The target is an ABM domain-containing protein from Alphaproteobacteria: MQARLFMMTLGPGMRDVATAIANEAYQTSKGMPGFVSATYMIFDEAGGEYGSLTVWKTEADANAAAEKLTPWVMQKIGDKFKSPPVIRLAEIHEPA

The starting design is an 87-residue minibinder: HKFVDGHAKAYVDFLKMALNKLREAKAKGEKLDKWIEFYFYAHKNFYGGMVRIQNKTDLSEEEKEEELKKMREDFEEFKKEVEKIKQ

Here is the predicted structure of the unmutated complex.
């Protein structure tokens, strides 16, 4: 399985925007091939730091979803980024 | 509406936004390495977009080629701008 980490900094006052995007991203993602789970995180509301950890059956599934969703996310909030977002893909190790 | 699917504009707009962020960072004197990485992520997404358009079942081959031509033209302009910024 593959994890995709996305972290962004939007500045203060952006919680409603960030959570609305997360809700729509979740509804789209859960209908896509290979979707396993999504966790949406609020790291610092005052600094406007948000992230998601999504899990997919394969790297191809994660990449296909990202290719579809990312232009939409960027159209909504890309101009608000205070710093370059963190976008990472990783293999998941299941503990024994 | 959740996302815009299957049109060149969505992929071009993401790449353009990433380029604009890189320009802003340079003007502010910020380190560019992570903004350049973000631009290259948008660049990878752009290529994925071209493949997605080529595989659409609701466009004729002529319509696909018109969309891809628009994408290629914008892409060459953006490449020139990035090279100027990196210098």
């Amino acid at each position: 399985m593959q994890a995709r980490l996305f972290m962004m900094t939007l500045g203060p006052g952006m919680r409603d925007v960030a959570t609305a995007i997360a809700n729509e991203a979740y509804q789209t993602s859960k209908g896509m091939p290979g979707f396993v789970s999504a966790t949406y995180m609020i790291f610092d509301e005052a600094g406007g730091e948000y992230g998601s950890l999504t899990v997919w059956k394969t790297e191809a599934d994660a990449n296909a979803a990202a290719e579809k969703l990312t232009p939409w996310v960027m159209q909504k909030i890309g101009d608000k980024f205070k710093s370059p977002p963190v976008i990472r893909l990783a293999e998941i190790h299941e503990p024994a | 509406h959740k996302f815009v699917d299957g049109h060149a504009k969505a992929y071009v707009d993401f790449l353009k936004m990433a380029l604009n962020k890189l320009r802003e960072a340079k003007a502010k004197g910020e380190k560019l390495d992570k903004w350049i990485e973000f631009y290259f992520y948008a660049h990878k997404n752009f290529y994925g977009g071209m493949v997605r358009i080529q595989n659409k079942t609701d466009l004729s081959e002529e319509e696909k080629e018109e969309e891809l031509k628009k994408m290629r033209e914008d892409f060459e302009e953006f490449k020139k701008e990035v090279e100027k910024i990196k210098q």

The site consists mainly of a helical stretch of the target, including Pro71, Met74 and Gly78, and the loop from Phe81 to Pro85, with Arg4 and Ile87 on neighboring strands. The binder's first helix lays Tyr11, Phe14 and Met17 along the helical stretch, while its second brings Trp35 and Phe38 to the loop and Tyr41 to the strands.

All structures and binding outcomes here come from computation, with nothing measured. Each variant mutates the best binder so far, the incumbent, and is compared with it.

The first variant is Trp35Phe, at a tryptophan that rests against the target's Ser83 and Pro84. The modelled interaction gets much weaker, and no reliable bound arrangement emerges. Phenylalanine is still aromatic, but its single ring probably covers too little of this loop to replace the broad indole.

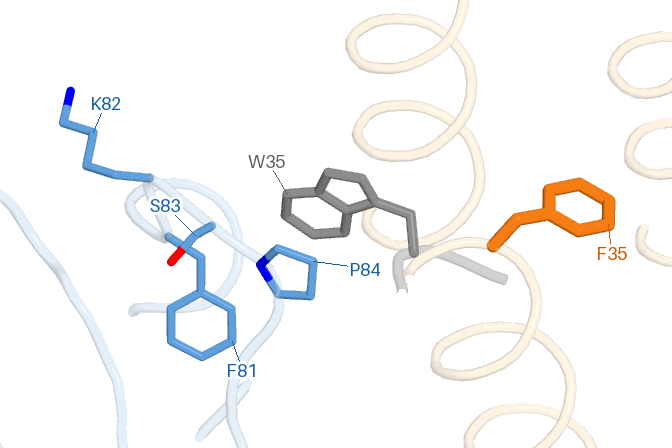
Trp35Phe beside target Phe81, Lys82, Ser83 and Pro84, with the old side chain in gray, the new one in orange and target residues in blue. Dashes in these pictures mark polar contacts in a single prediction; the text counts only contacts that most of the models share.

Lys2Phe changes a residue at the start of the first helix that has no consistent contact with the target. Predicted binding stays about the same, and the lysine is retained. The new ring does reach target Trp72, but a contact this peripheral may add little.

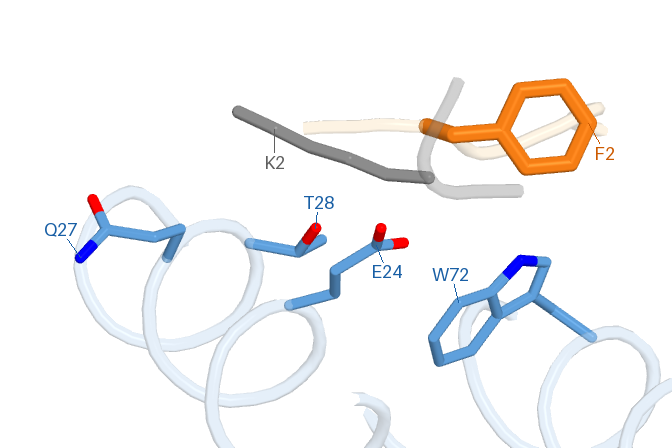
Lys2Phe with target Glu24, Gln27, Thr28 and Trp72.

In the second helix, Val51Lys replaces a valine that also lacks a regular partner on the target. The variant is a better predicted binder and becomes the incumbent. The lysine makes no lasting contact either, so contacts do not explain the gain. It may help because lysine suits a helix better than beta-branched valine does.

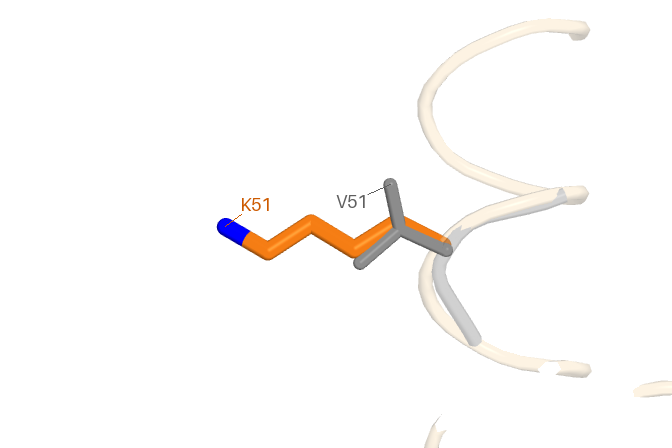
Val51Lys, with no target residue close enough to show.

Met17Tyr puts an aromatic ring where a methionine lies against target Met74 and Gly78. It is predicted to weaken binding sharply, and the binder can no longer be placed with confidence. A flexible methionine can mold itself to the helix surface around a glycine, which a rigid ring may be unable to do.

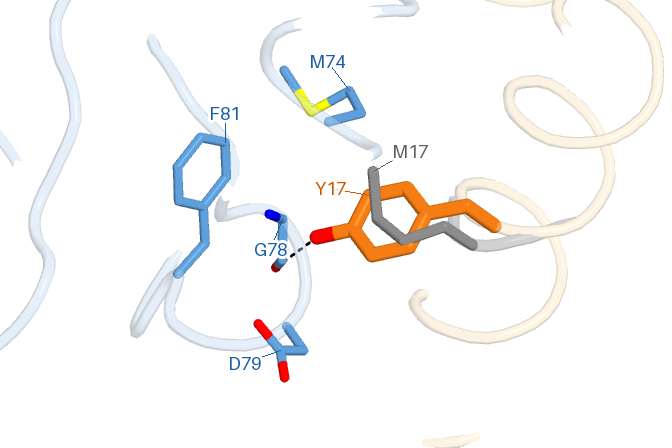
Met17Tyr next to target Met74, Gly78, Asp79 and Phe81.

One turn away, Phe14Ile alters the residue that meets the target's Thr70, Pro71 and Met74. The result is a far poorer predicted binder, with no dependable model of the complex. Isoleucine is hydrophobic too, but it is shorter and branches near the backbone, so it probably cannot span the same patch.

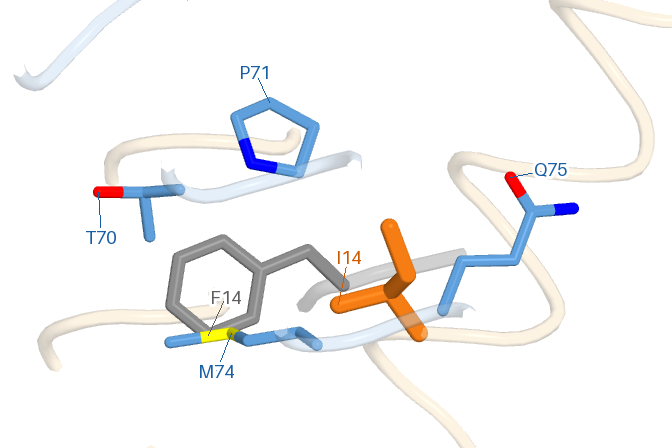
Phe14Ile facing target Thr70, Pro71, Met74 and Gln75.

Phe46Tyr adds a hydroxyl to a second-helix ring that has no steady hold on the target at this stage. The mutation is predicted to be very harmful, and the binding geometry becomes uncertain. The contacts offer no explanation, though the hydroxyl could land in a tight, nonpolar space without a hydrogen-bond partner.

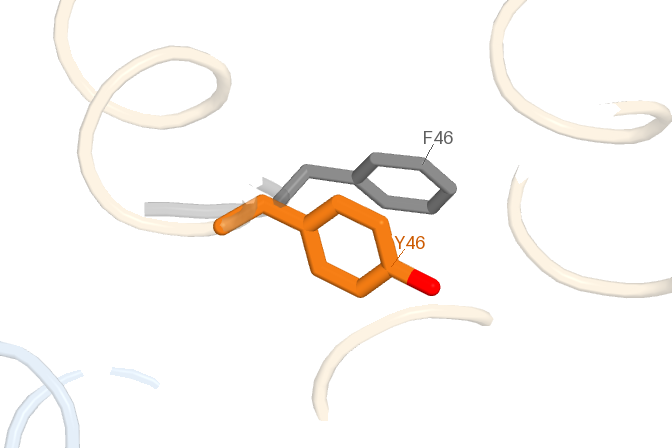
Phe46Tyr, with no target residue within drawing range.

Met17Trp returns to the methionine that touches target Met74 and Gly78, this time with the largest aromatic side chain. The modelled interaction gets far weaker, leaving no trustworthy bound structure. Together with the tyrosine result, this suggests that the position has little room for a bulky, rigid ring.

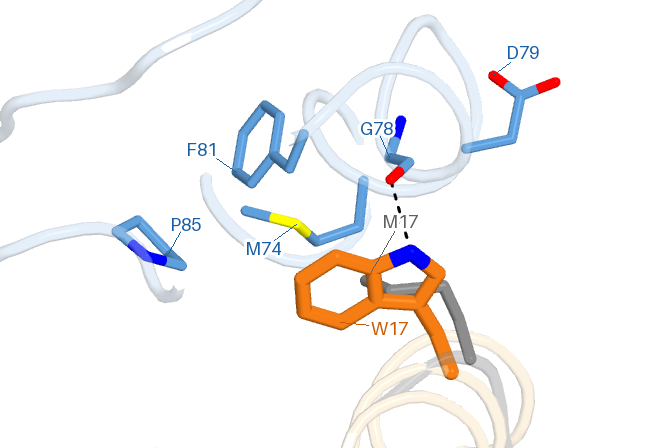
Met17Trp among target Met74, Gly78, Asp79, Phe81 and Pro85.

Lys86Leu sits near the end of the third helix, where the lysine makes no sustained contact with the target. It is predicted to strengthen binding greatly and joins Val51Lys in the incumbent. The leucine does not engage the target either, but the contacts of the first helix change. Binder His7 now meets target Pro71, binder Ala10 meets target Gln75, and binder Met17 trades target Met74 for Asp79. Meanwhile, the binder's Tyr11 and Phe14 lose touch with target Pro71 and Thr70, respectively. The effect appears indirect, perhaps arising from altered packing among the binder's helices.

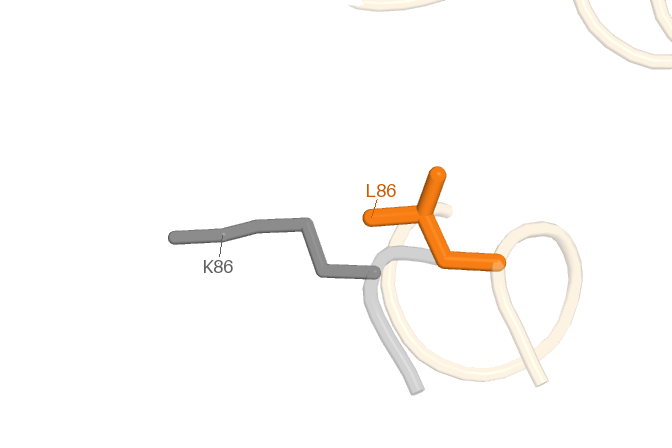
Lys86Leu, with no target residue near enough to appear.

Leu19Ala trims a first-helix leucine that has no stable contact across the interface. This variant is a much poorer predicted binder, and its placement on the target is unresolved. With no direct contact to lose, a plausible reason is that the leucine supports the binder's own fold and so holds its interface residues in position.

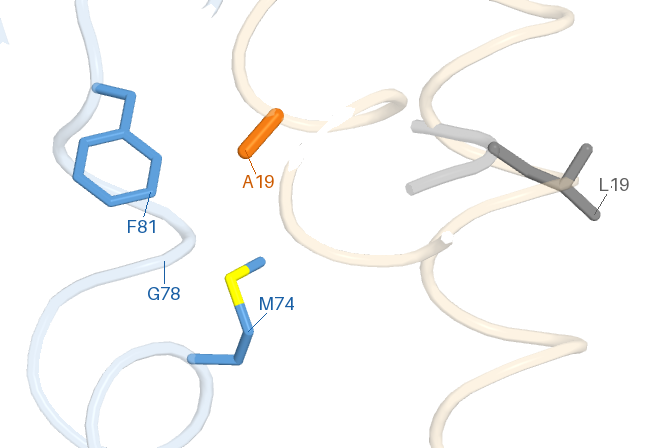
Leu19Ala superposed on the earlier complex, with target Met74, Gly78 and Phe81.

Ala10Leu enlarges the alanine that now sits against target Gln75. Predicted binding weakens substantially. The leucine still touches that glutamine, but binder Asn45 loses a hydrogen bond to the backbone of target Glu67. Extra bulk on the first helix may disturb how the second one is seated.

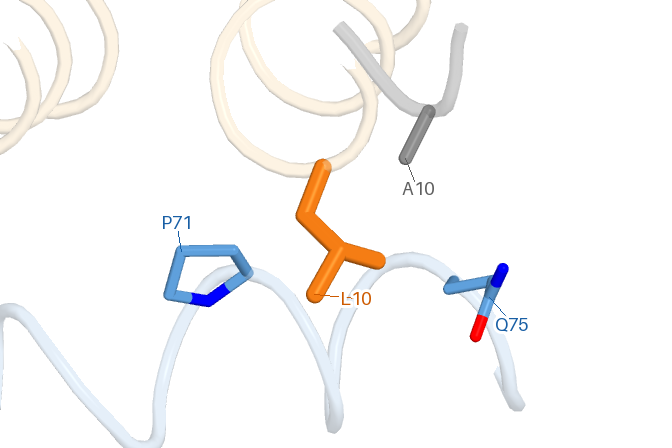
Ala10Leu alongside target Pro71 and Gln75.

Lys21Ile replaces a lysine that hydrogen-bonds to the target backbone at Asp79 and Phe81. The change is predicted to be strongly harmful, and no convincing complex results. Carbonyl groups at the end of a helix are good partners for a positively charged amine, and isoleucine presumably fails because it has nothing comparable to offer them.

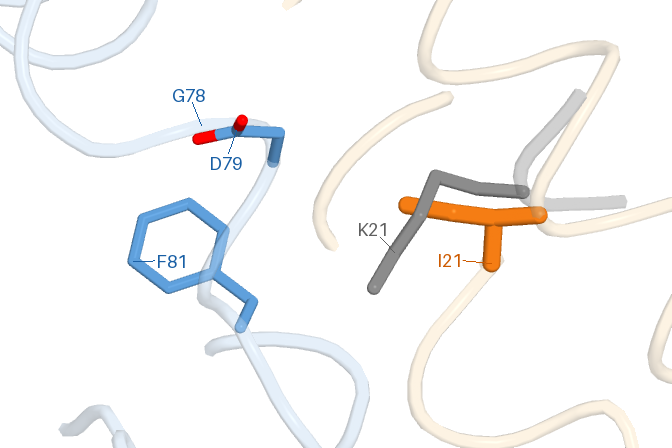
Lys21Ile near target Gly78, Asp79 and Phe81.

Ala42Leu extends a second-helix alanine that only grazes target Thr70 and Met74. The modelled interaction gets weaker, even though the leucine packs against both. Binder Asn45 and Phe46 also gain contacts with target Thr70, and binder Lys21 settles against target Asp79. However, the binder's His7 and Ala10 lose their partners, and its Asn45 gives up the backbone hydrogen bond to target Glu67. Filling this space seems to cost more in the surrounding fit than it earns locally.

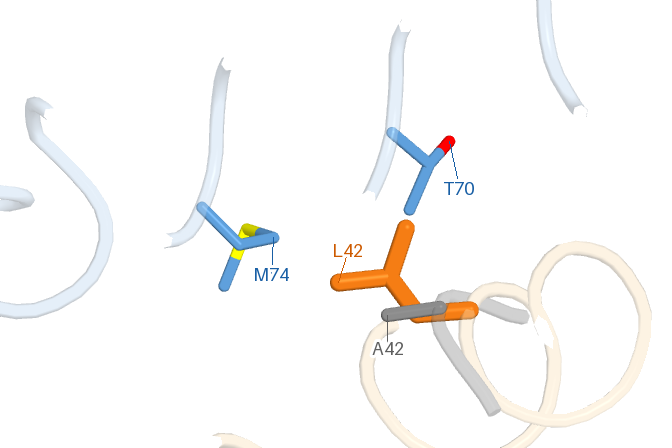
Ala42Leu opposite target Thr70 and Met74.

Ala42Glu puts an acid in place of the same alanine, just within reach of target Thr70 and Met74. It too is predicted to weaken binding. The glutamate hydrogen-bonds to target Thr70, which again picks up binder Asn45 and Phe46, but binder Ala10 leaves target Gln75 and binder Asn45 loses its hold on target Glu67. Similar losses from two chemically different residues point to size as the likely problem.

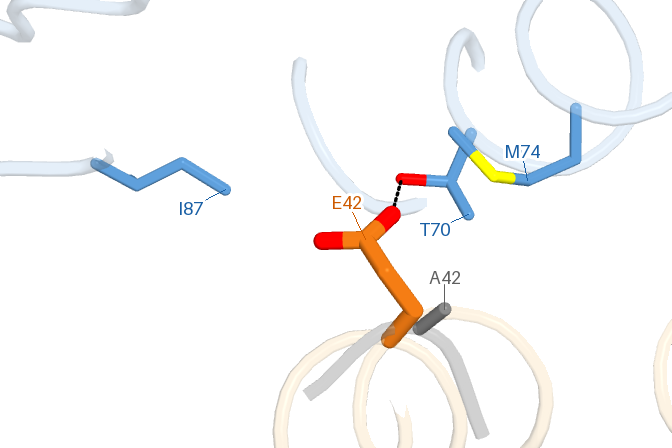
Ala42Glu with target Thr70, Met74 and Ile87.

Gly48Leu adds a side chain where a glycine only brushes target Glu67. The mutation is predicted to be harmless but brings no clear benefit, so it is not carried forward. The leucine leans on that glutamate, and binder Tyr39 gains a contact with target Met74. A nonpolar group probably earns little from lying against a charged surface residue.

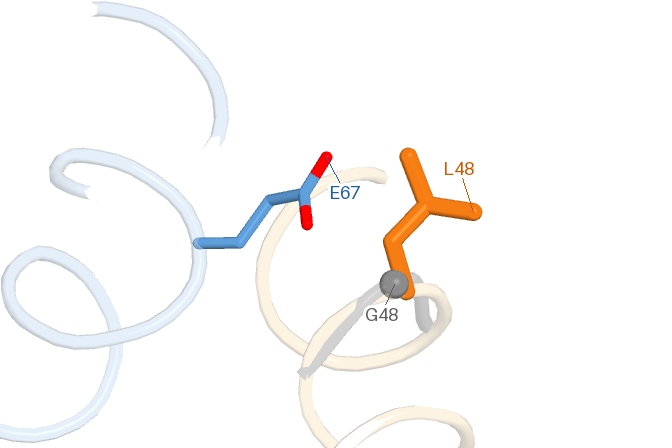
Gly48Leu beside target Glu67.

Lys21Gln places a neutral, polar residue where the lysine bonds to the backbone of target Asp79 and Phe81. It makes a far poorer predicted binder. The glutamine finds no consistent partner and the binder shifts, losing the contact between its Ala10 and target Gln75 and the hydrogen bond between its Asn45 and target Glu67. As with isoleucine, the likely missing ingredients are lysine's reach and positive charge.

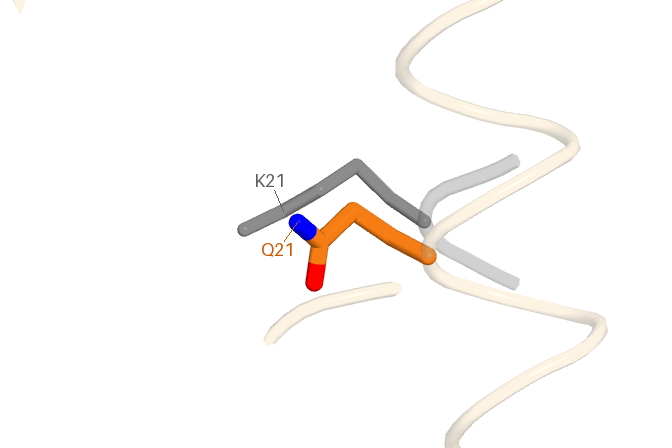
Lys21Gln with the earlier binder superposed on the variant, and no target residue close enough to draw.

Phe38Ala removes a ring nestled among the target's Met74, Phe81, Pro85 and Ile87. The modelled interaction becomes much weaker, with no well-defined way of binding. A methyl group would leave this hydrophobic hollow largely empty, which suggests that the ring is a central anchor.

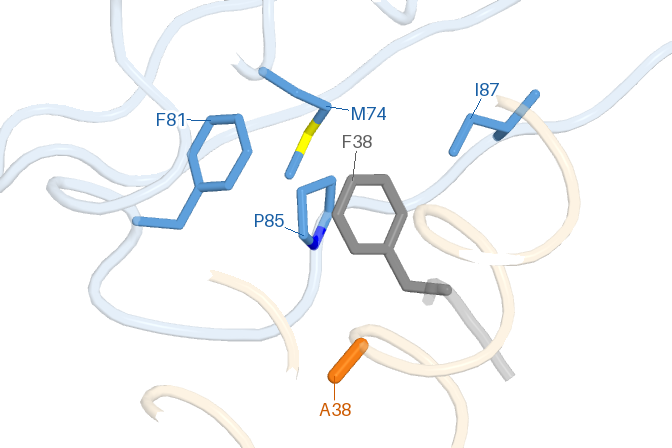
Phe38Ala amid target Met74, Phe81, Pro85 and Ile87.

Arg52Gln changes an arginine that lies against target Ala64 and Glu67 and forms a salt bridge with the latter. Predicted binding is essentially unchanged, and the incumbent keeps its arginine. The glutamine hydrogen-bonds to target Glu67 and to the backbone of target Ala64, which plausibly makes up for the lost charge pair.

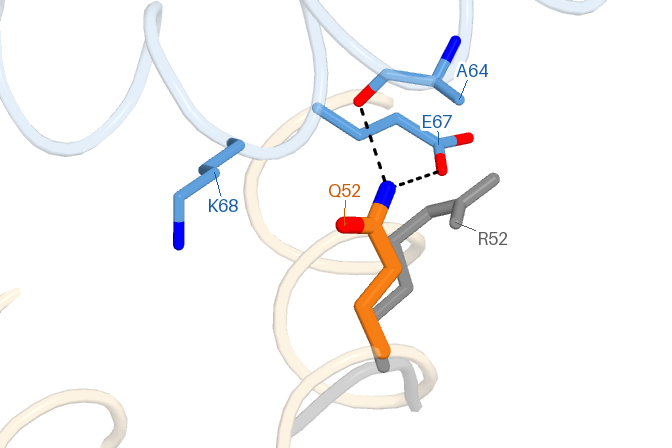
Arg52Gln with target Ala64, Glu67 and Lys68.

Ala10Ser adds a hydroxyl to the alanine touching target Gln75. This is predicted to weaken binding severely, and the complex is too uncertain for its contacts to be read. Serine is more polar and less favorable in a helix, so, taken with the leucine result, the position seems to need something both small and nonpolar.

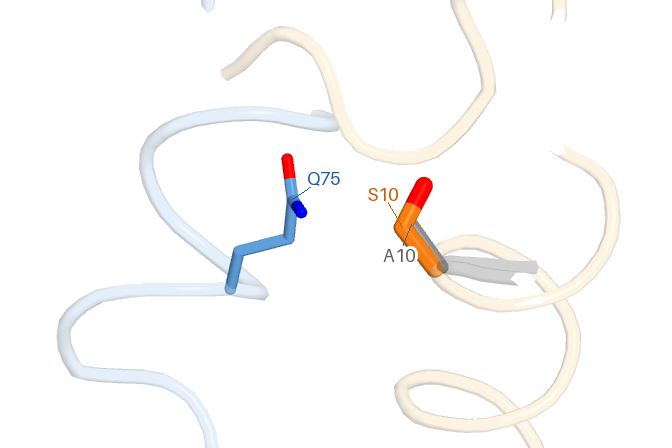
Ala10Ser next to target Gln75.

Tyr41Arg replaces a tyrosine that hydrogen-bonds to target Arg4 and rests on target Ile87. The variant is a much poorer predicted binder, with no credible placement on the target. The mutation probably sets one positive charge against another while also removing the ring that covered the isoleucine.

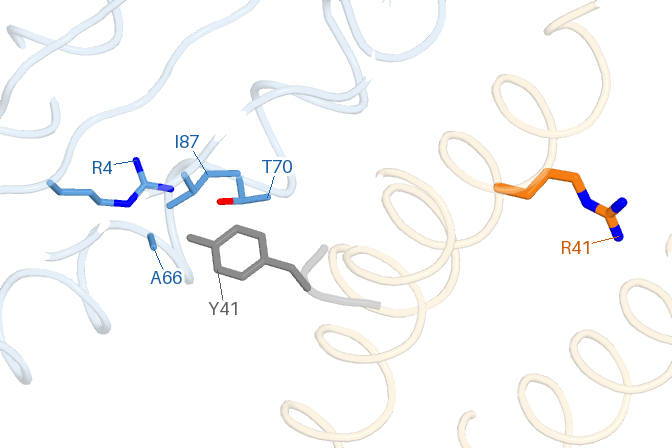
Tyr41Arg with target Arg4, Ala66, Thr70 and Ile87.

The best design overall is Val51Lys+Lys86Leu, a far better predicted binder than the start, with a confidently modelled interface: HKFVDGHAKAYVDFLKMALNKLREAKAKGEKLDKWIEFYFYAHKNFYGGMKRIQNKTDLSEEEKEEELKKMREDFEEFKKEVEKILQ

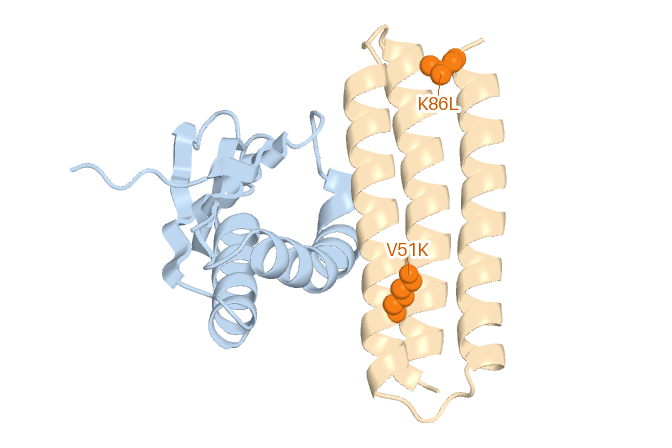
The whole final complex, with the target in pale blue, the binder in pale orange and the Val51Lys+Lys86Leu side chains as orange spheres.

Against this target, the predictions favor a binder with an aromatic core to its interface: Phe14 on target Met74, Trp35 across the loop, and Phe38 in the hydrophobic hollow. Smaller replacements fare badly at all three. Binder Phe46, which touches target Pro71 and Met74 in the final model, is better without a hydroxyl, and flexible Met17 is preferred to a large ring. The favored polar anchors are a long, positive Lys21 reaching the target backbone and Tyr41 pairing with target Arg4, where a like charge is best avoided.

The models also favor keeping alanine at binder positions 10 and 42 and leucine at 19. Positions 2, 48 and 52 tolerate the substitutions tried, although new contacts there bring no clear gain. Both predicted improvements come from residues with no steady target contact, so the favored approach is to preserve the anchors, avoid crowding the interface, and look for gains in the helices that support it.